The binder covered a largely helical face of a divalent cation tolerance protein from Cyclonatronum. Parts of two helices and their adjoining loops formed this surface, which mixed small polar side chains, charged groups and exposed hydrophobic residues. The binder was a helical miniprotein of 94 residues.

Target sequence: MEDKFVMLYVTTANVSEAQSIARTLLVHKLIACANILPRVQSLYRMDGVITEDEEAIMLVKTLESKLEEVENRITELHSYTVPCILQISTIRGNDAYINWIHSEITGDTPKPLNLSP

Starting binder sequence: GKKEYKKAIKILIKEVKKLHKEAEKLAKAGFKSEEDAEEYEELVVQQIRNIKVLADLARKTGDKKDKEAVEEVTDLAYDKEFQKAYVEFRERLQ

Computed backbone of the complex, before any changes:
């Protein structure tokens, strides 16, 4: 199976949590990068009442082969008992960027993606 | 009841603070080995496990004061300076 580029959409209680999780994932070479959107407004229904909170969003860029371990580590490090961790599984990107993601996680020189024999 | 939940909240906050102090010792010493870094990782995980229980208890009491107390100790598990020291050490190992 080809090791496809994937992205995870993760909400955290705040930026500090997102940064801490991202740092741990990076140090273990489980992700290539994370983008953190601070101060997002989350609106949802809790106990029948529309509730508003301020949260952060962490967008994680990794490889399909790492998904299970990444999800497990995020769950372990996340302050919520049931965190929002959603995979965005259909991603197209420029070859150079995707090659960089592979190199950051595996340490290997990436294969040319569109090489024809 | 509420009284039992509030007692449990106090106990668990104390435990998170204890675990934080243990993590602080490792971080301020600069992580002398991979075993120290692994111990730090485990201490953070244990703080977070307690925080998950704390959040559930604070929801059950419904008190704003309990929610605020849980938020304050949650920041201890994500201490930026300890995390920076941990990352610097892990990167030197690579």
């Amino acid at each position: 199976m080809e090791d496809k580029f994937v992205m995870l959409y993760v909400t955290t209680a705040n930026v500090s949590e997102a940064q801490s999780i991202a740092r741990t994932l990076l140090v273990h070479k489980l992700i290539a990068c994370a983008n953190i959107l601070p101060r997002v407004q989350s609106l949802y229904r809790m106990d029948g009442v529309i509730t508003e909170d301020e949260e952060a969003i962490m967008l994680v860029k990794t490889l399909e082969s790492k998904l299970e371990e990444v999800e497990n580590r995020i769950t372990e490090l996340h302050s919520y008992t049931v965190p929002c961790i959603l995979q965005i599984s259909t991603i197209r990107g420029n070859d150079a960027y995707i090659n960089w993601i592979h190199s950051e996680i595996t340490g290997d020189t990436p294969k040319p993606l569109n090489l024809s024999p | 009841g509420k009284k039992e939940y509030k007692k449990a909240i106090k106990i668990l906050i104390k435990e998170v603070k204890k675990l934080h102090k243990e993590a602080e010792k490792l971080a301020k010493a600069g992580f002398k080995s991979e075993e120290d870094a692994e111990e730090y990782e485990e201490l953070v995980v244990q703080q977070i496990r307690n925080i998950k229980v704390l959040a559930d208890l604070a929801r059950k009491t419904g008190d704003k004061k309990d929610k605020e107390a849980v938020e304050e100790v949650t920041d201890l598990a994500y201490d930026k300076e300890f995390q920076k020291a941990y990352v610097e050490f892990r990167e030197r190992l690579q």

All structures and outcomes described here were computed, and none was measured.

In the starting model, the binder's second helix lay along target residues T75 to T81, the loop carrying binder Y78 sat beside the target's S16, E17 and S20, and the fourth helix crossed the target's R23, T24, V27 and H28. Each variant was built on and compared with the best design so far, termed the template.

## Variant 1: Y78D and Q83A

Y78D with Q83A was flagged for a large predicted loss of affinity. In the template, binder Y78 rested against the target's S16, E17, S20 and S79 and hydrogen-bonded to the backbone of L77 and S79. Binder Q83 hydrogen-bonded to the target's S20 and T24. The variant could not be placed reliably, perhaps because the shorter side chains could not span these gaps.

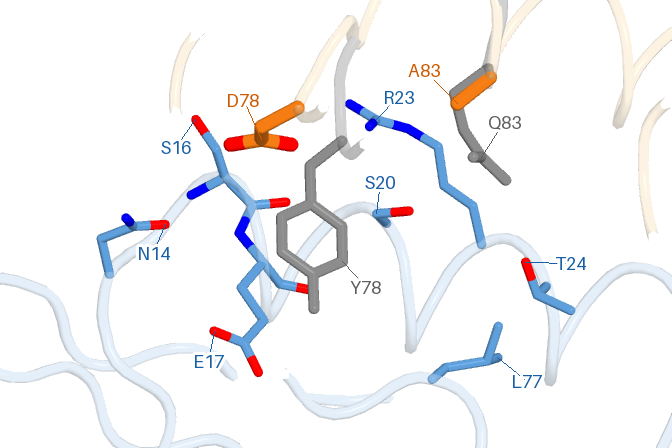
Y78D and Q83A near target S16, E17, S20 and T24, overlaid on the template's pose, with old side chains gray, new ones orange and target residues blue. In every panel, a dashed line is a polar contact in that particular model; some don't hold up in repeat predictions, and the text doesn't count them.

## Variant 2: K52R and K80E

In the modelled complex, the K52R/K80E variant bound more favorably than the template. Binder K52, in the second helix, had hydrogen-bonded to the backbone of target T75. Arginine kept that bond and also reached the backbone of E76 and H78, as suits a guanidinium group facing the carbonyls at a helix end. In the fourth helix, binder K80 had only grazed the like-charged target R23, whereas glutamate formed a salt bridge with it.

Binder D75 also gained a hydrogen bond to target N14, and binder K84 settled against R23 despite their shared charge. Either mutation could have driven the gain, and both entered the template.

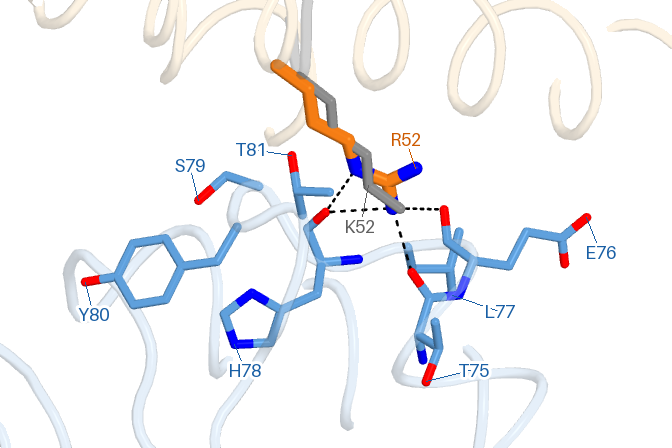
K52R beside target residues T75 to T81.

## Variant 3: E41R and Y86R

With E41R and Y86R, predicted recognition of the target was far poorer than in the template. Binder E41, in the second helix, had lightly touched the target's H28 and R73, while Y86, in the fourth, hydrogen-bonded to H28. No dependable binding mode emerged. Added positive charge near R73 and the loss of the tyrosine's bond were both possible causes.

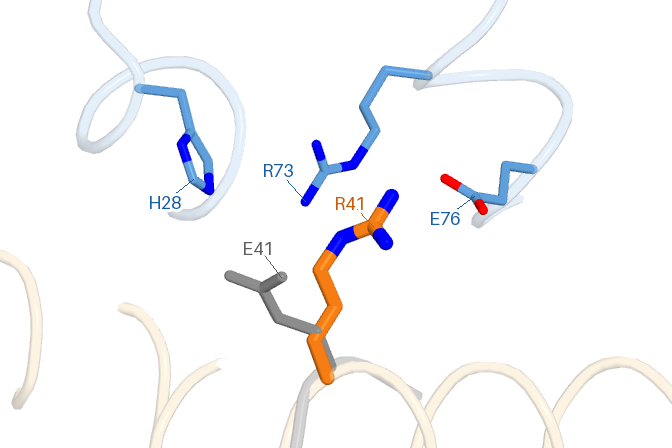
E41R near target H28, R73 and E76, overlaid on the template's pose.

## Variant 4: E41I and R52Q

For the binder carrying E41I and R52Q, modelled association was strongly disfavored, and its position on the target was uncertain. Glutamine, shorter and neutral, probably could not reproduce the bonds from binder R52 to the target's backbone. Isoleucine also put a nonpolar group near the target's H28 and R73, so the loss could not be assigned to one site.

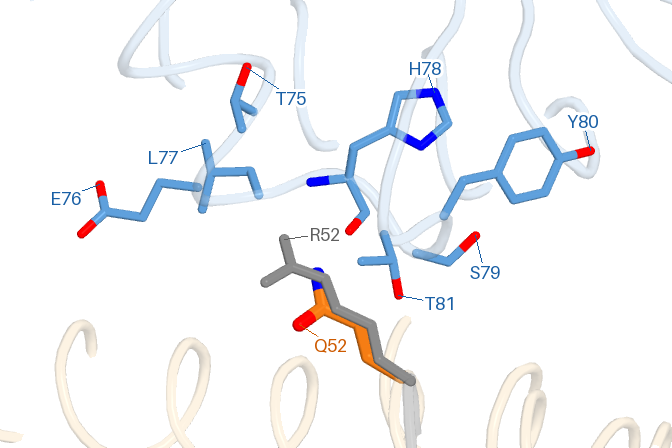
R52Q beside target T75 to T81, overlaid on the template's pose.

## Variant 5: Y78D and Q83I

The Y78D/Q83I variant showed much poorer predicted binding, with no trustworthy pose. In this template, binder Y78 also hydrogen-bonded to target E17, an acid that aspartate might repel. Isoleucine offered more bulk than the earlier alanine but could not replace the hydrogen bond from binder Q83 to target S20.

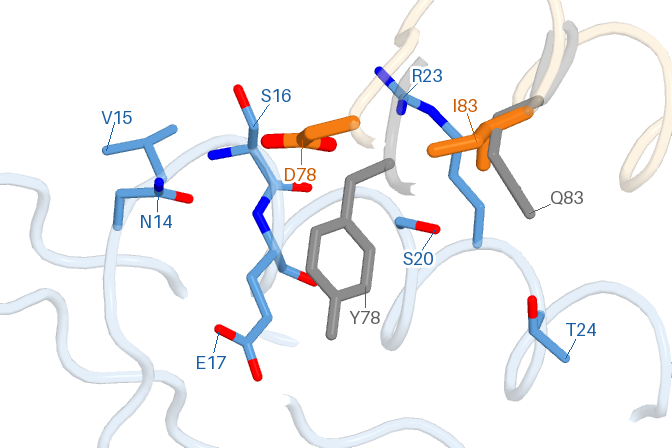
Y78D and Q83I near target E17, S20 and R23, overlaid on the template's pose.

## Variant 6: E41T and V87Y

After E41T and V87Y, the computed interface was plausibly far less stable. Binder V87, in the fourth helix, had rested against target R23, where a tyrosine ring may have been too large. Threonine meanwhile removed the negative charge near target R73. Without a reliable pose, neither explanation could be checked.

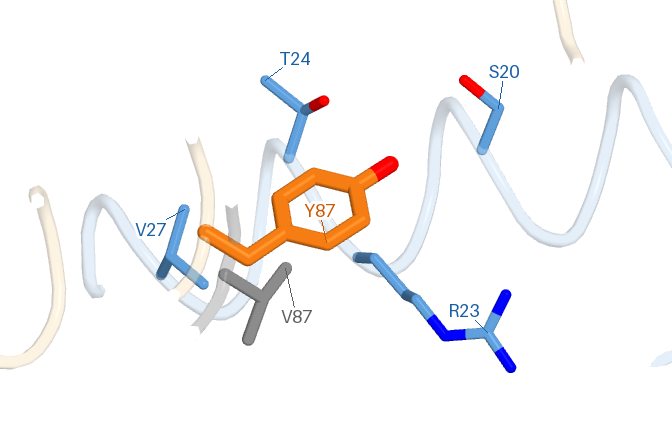
V87Y beside target S20, R23, T24 and V27.

## Variant 7: E80T and K84P

E80T with K84P raised the prospect of a large drop in predicted affinity. Both binder residues had contacted target R23, and the variant could not be positioned with confidence. Threonine could not keep the salt bridge, and proline, lacking a backbone amide hydrogen, may have distorted the fourth helix.

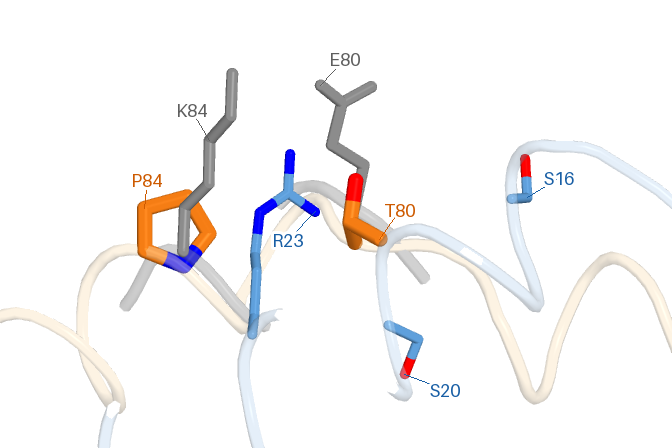
E80T and K84P near target S16, S20 and R23.

## Variant 8: E41K and Q83M

In the models, the E41K/Q83M variant bound far less favorably than the template and had no well-defined placement. Methionine resembles glutamine in length but lacks the amide with which binder Q83 bonded to target S20. Lysine reversed the charge near target R73, which may also have contributed.

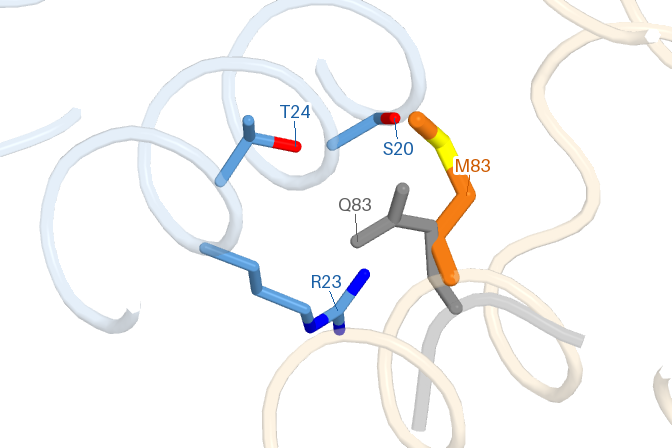
Q83M near target S20, R23 and T24, overlaid on the template's pose.

## Variant 9: Y78L and V87M

With Y78L and V87M, recognition of the target was predicted to be much poorer, and the pose was unresolved. Leucine kept binder position 78 hydrophobic but supplied neither the ring nor the hydroxyl, suggesting that hydrophobicity alone was insufficient. The longer methionine could also have disturbed the fit against target R23.

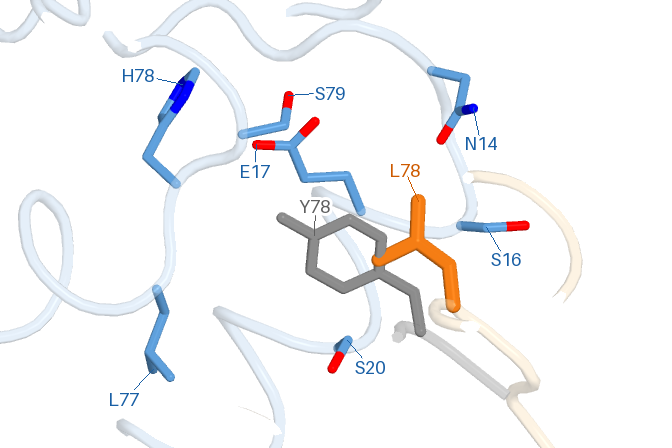
Y78L near target S16, E17, S20, L77 and S79, overlaid on the template's pose.

## Variant 10: R52T and K84E

For the R52T/K84E binder, computed association was heavily disfavored. Glutamate removed the like-charge pairing of binder K84 with target R23, which seemed helpful in principle. Threonine, however, was probably too short to make the backbone bonds of binder R52. No credible complex was obtained in which to separate these effects.

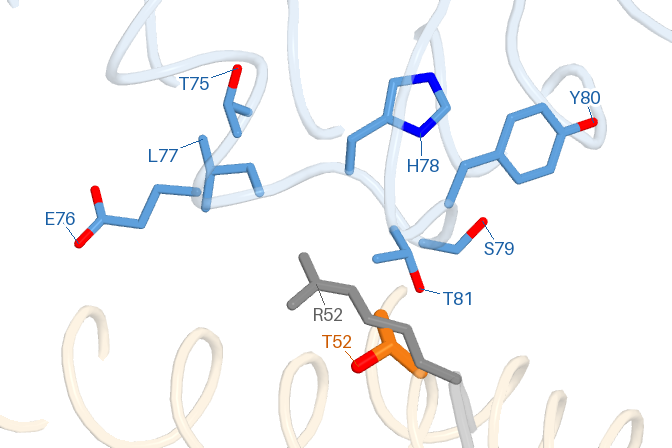
R52T beside target residues T75 to T81.

## Variant 11: K84D and V87W

The K84D/V87W variant showed far poorer binding in the predictions. Aspartate gave up the contact of binder K84 with target R23 and found no lasting partner. Tryptophan reached beyond the valine's contact with R23 to the target's S20 and V27, and hydrogen-bonded to T24.

However, binder Q83 lost its packing against S20 and R23, and binder Y78 its bond to target E17. The large ring may have gained its contacts at its neighbours' expense.

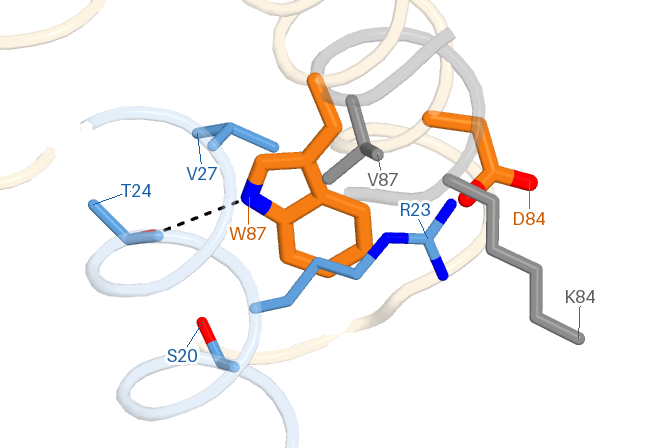
V87W and K84D beside target S20, R23, T24 and V27.

## Variant 12: R52S and E91I

After R52S and E91I, the interface was predicted to be much less stable. Serine bonded to the backbone of target S79, but the arginine's bonds to T75, E76 and H78 and its contact with target Y80 disappeared. In the fourth helix, isoleucine only brushed target V27, against which binder E91 had rested, and binder Q83 lost its packing with target R23. Both helices thus appeared to loosen their hold.

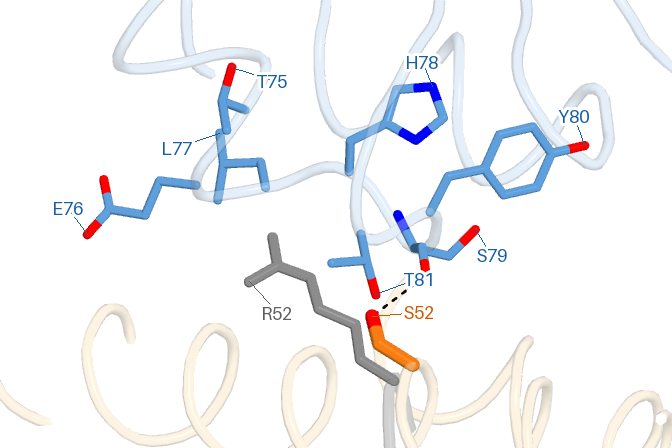
R52S beside target residues T75 to T81.

## Variant 13: Y78E and Q94R

Y78E with Q94R was marked by a steep fall in predicted affinity and an unreliable pose. Glutamate replaced the binder's aromatic ring with an acid near target E17. Arginine added positive charge at the binder's C-terminus, where Q94 had grazed target K29. Either mutation could have introduced repulsion, although the tyrosine had more contacts to lose.

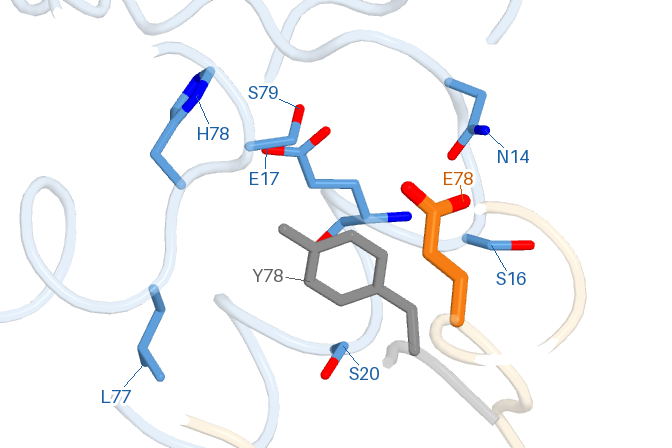
Y78E near target S16, E17, S20 and S79, overlaid on the template's pose.

## Variant 14: I48L and I51M

In the computed complex, the I48L/I51M variant bound less favorably than the template. Both sites lay in the second helix. Leucine preserved the contact with target L77, whereas methionine lost the faint contact of binder I51 with target S79. Binder R52 now touched S79 but lost its backbone bonds to target T75 and E76, and binder Y78 lost its packing against S79. Even conservative changes, it seemed, could displace the nearby arginine.

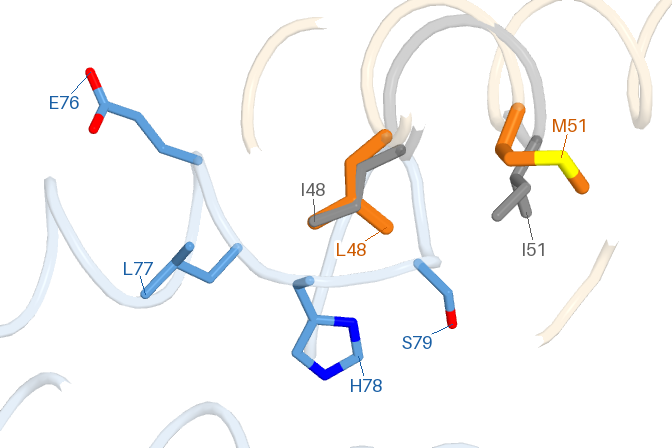
I48L and I51M beside target E76, L77, H78 and S79.

## Variant 15: R52T and Y78D

With R52T and Y78D, modelled recognition fell far below that of the template, and no convincing pose remained. Binder R52 and Y78 had both hydrogen-bonded to the target's backbone between T75 and S79. Shortening them together presumably left this segment without its main polar partners.

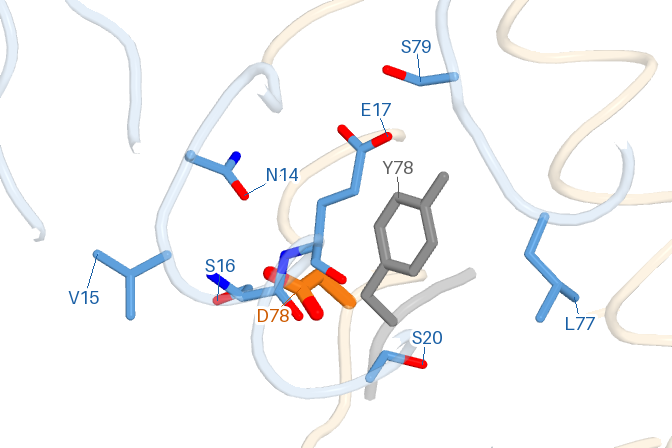
Y78D near target S16, E17, S20, L77 and S79, overlaid on the template's pose.

## Variant 16: V44S and Q94Y

For the binder carrying V44S and Q94Y, predicted association was strongly disfavored. Serine lost the marginal contact of binder V44, in the second helix, with target L77. The terminal tyrosine skimmed the target's V27 and H28 in place of K29, and binder D75 lost its bond to target N14. These small changes did not readily explain so large a loss.

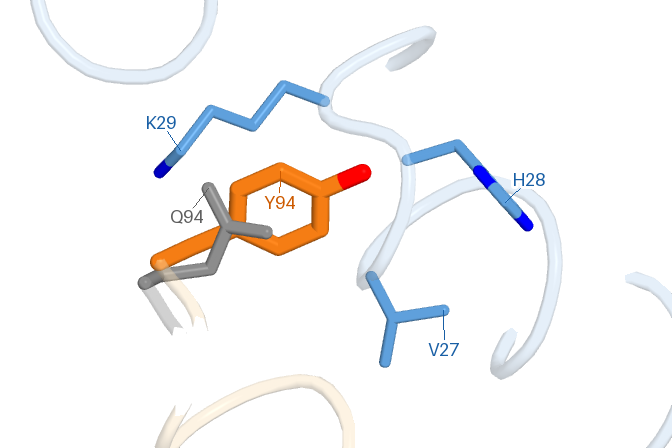
Q94Y near target V27, H28 and K29.

## Variant 17: I48V and A55K

The I48V/A55K variant showed better predicted binding. Valine, smaller than isoleucine but similarly branched, kept the contact with target L77 and added one with H78. Further along the second helix, binder A55 had made no persistent contact, whereas lysine was long enough to hydrogen-bond to target S79. Binder R52 also came against S79, and binder R59 against target M46. The helix may have seated more closely, though neither mutation was tested alone. Both were carried forward.

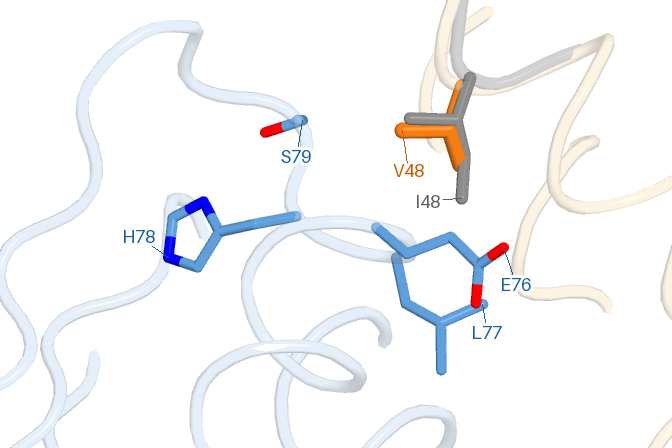
I48V beside target E76, L77, H78 and S79.

## Variant 18: E80D and R90Y

After E80D and R90Y, the modelled interface was plausibly more stable. Aspartate retained the salt bridge with target R23 despite its shorter reach. Near the end of the fourth helix, tyrosine kept the arginine's contact with target V27 and extended it to H28, a patch well suited to a flat ring. Binder Y86 gained contact with target T24, while binder R59 left target M46 and binder Q94 lost a backbone bond to target V27. The two mutations were retained together, their separate contributions unknown.

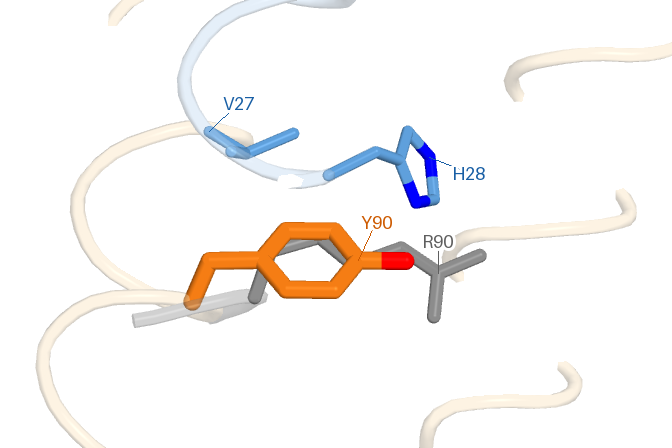
R90Y beside target V27 and H28.

## The resulting design

Variant 18 was the best design overall, with a confidently modelled interface and far better predicted binding than the starting binder. It differed from the start by I48V, K52R, A55K, K80D and R90Y.

Final binder sequence: GKKEYKKAIKILIKEVKKLHKEAEKLAKAGFKSEEDAEEYEELVVQQVRNIRVLKDLARKTGDKKDKEAVEEVTDLAYDDEFQKAYVEFYERLQ

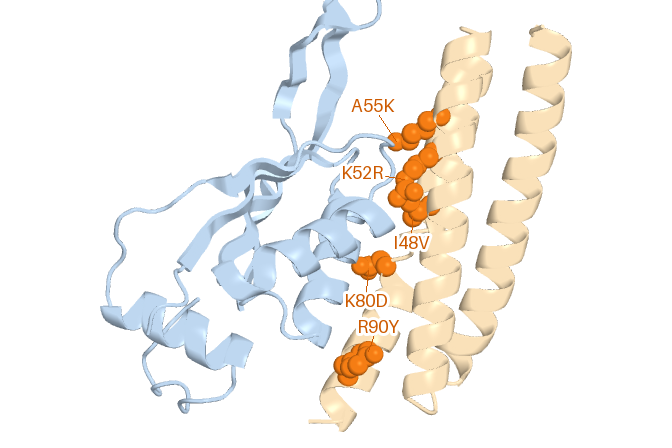
The final complex, with the target pale blue, the binder pale orange and side chains that differ from the start shown as orange spheres.

## What the target wants from a binder

Because mutations came in pairs, preferences at single positions remained inferences. The predictions favored long hydrogen-bond donors along the target's T75 to S79 segment, with arginine at binder position 52, lysine at 55 and tyrosine at 78, whose ring also covered target S16, E17 and S20. Compact hydrophobic residues suited binder positions 45 and 48, against the target's E76 and L77.

On the fourth helix, they favored an acid at 80 facing target R23, glutamine at 83 bonding to S20, a small valine at 87, and tyrosines at 86 and 90 over V27 and H28. In the final model, binder E41 also formed a salt bridge with target R73 and a hydrogen bond with H28, binder R59 paired with target D47, and binder D75 bonded to target N14.

The predictions argued against short or neutral residues at binder position 52, replacing Y78, Q83 or E41, enlarging V87, and placing proline in the fourth helix. Extra contacts or a relieved charge clash did not compensate when the interactions of binder R52, Y78 or Q83 were weakened.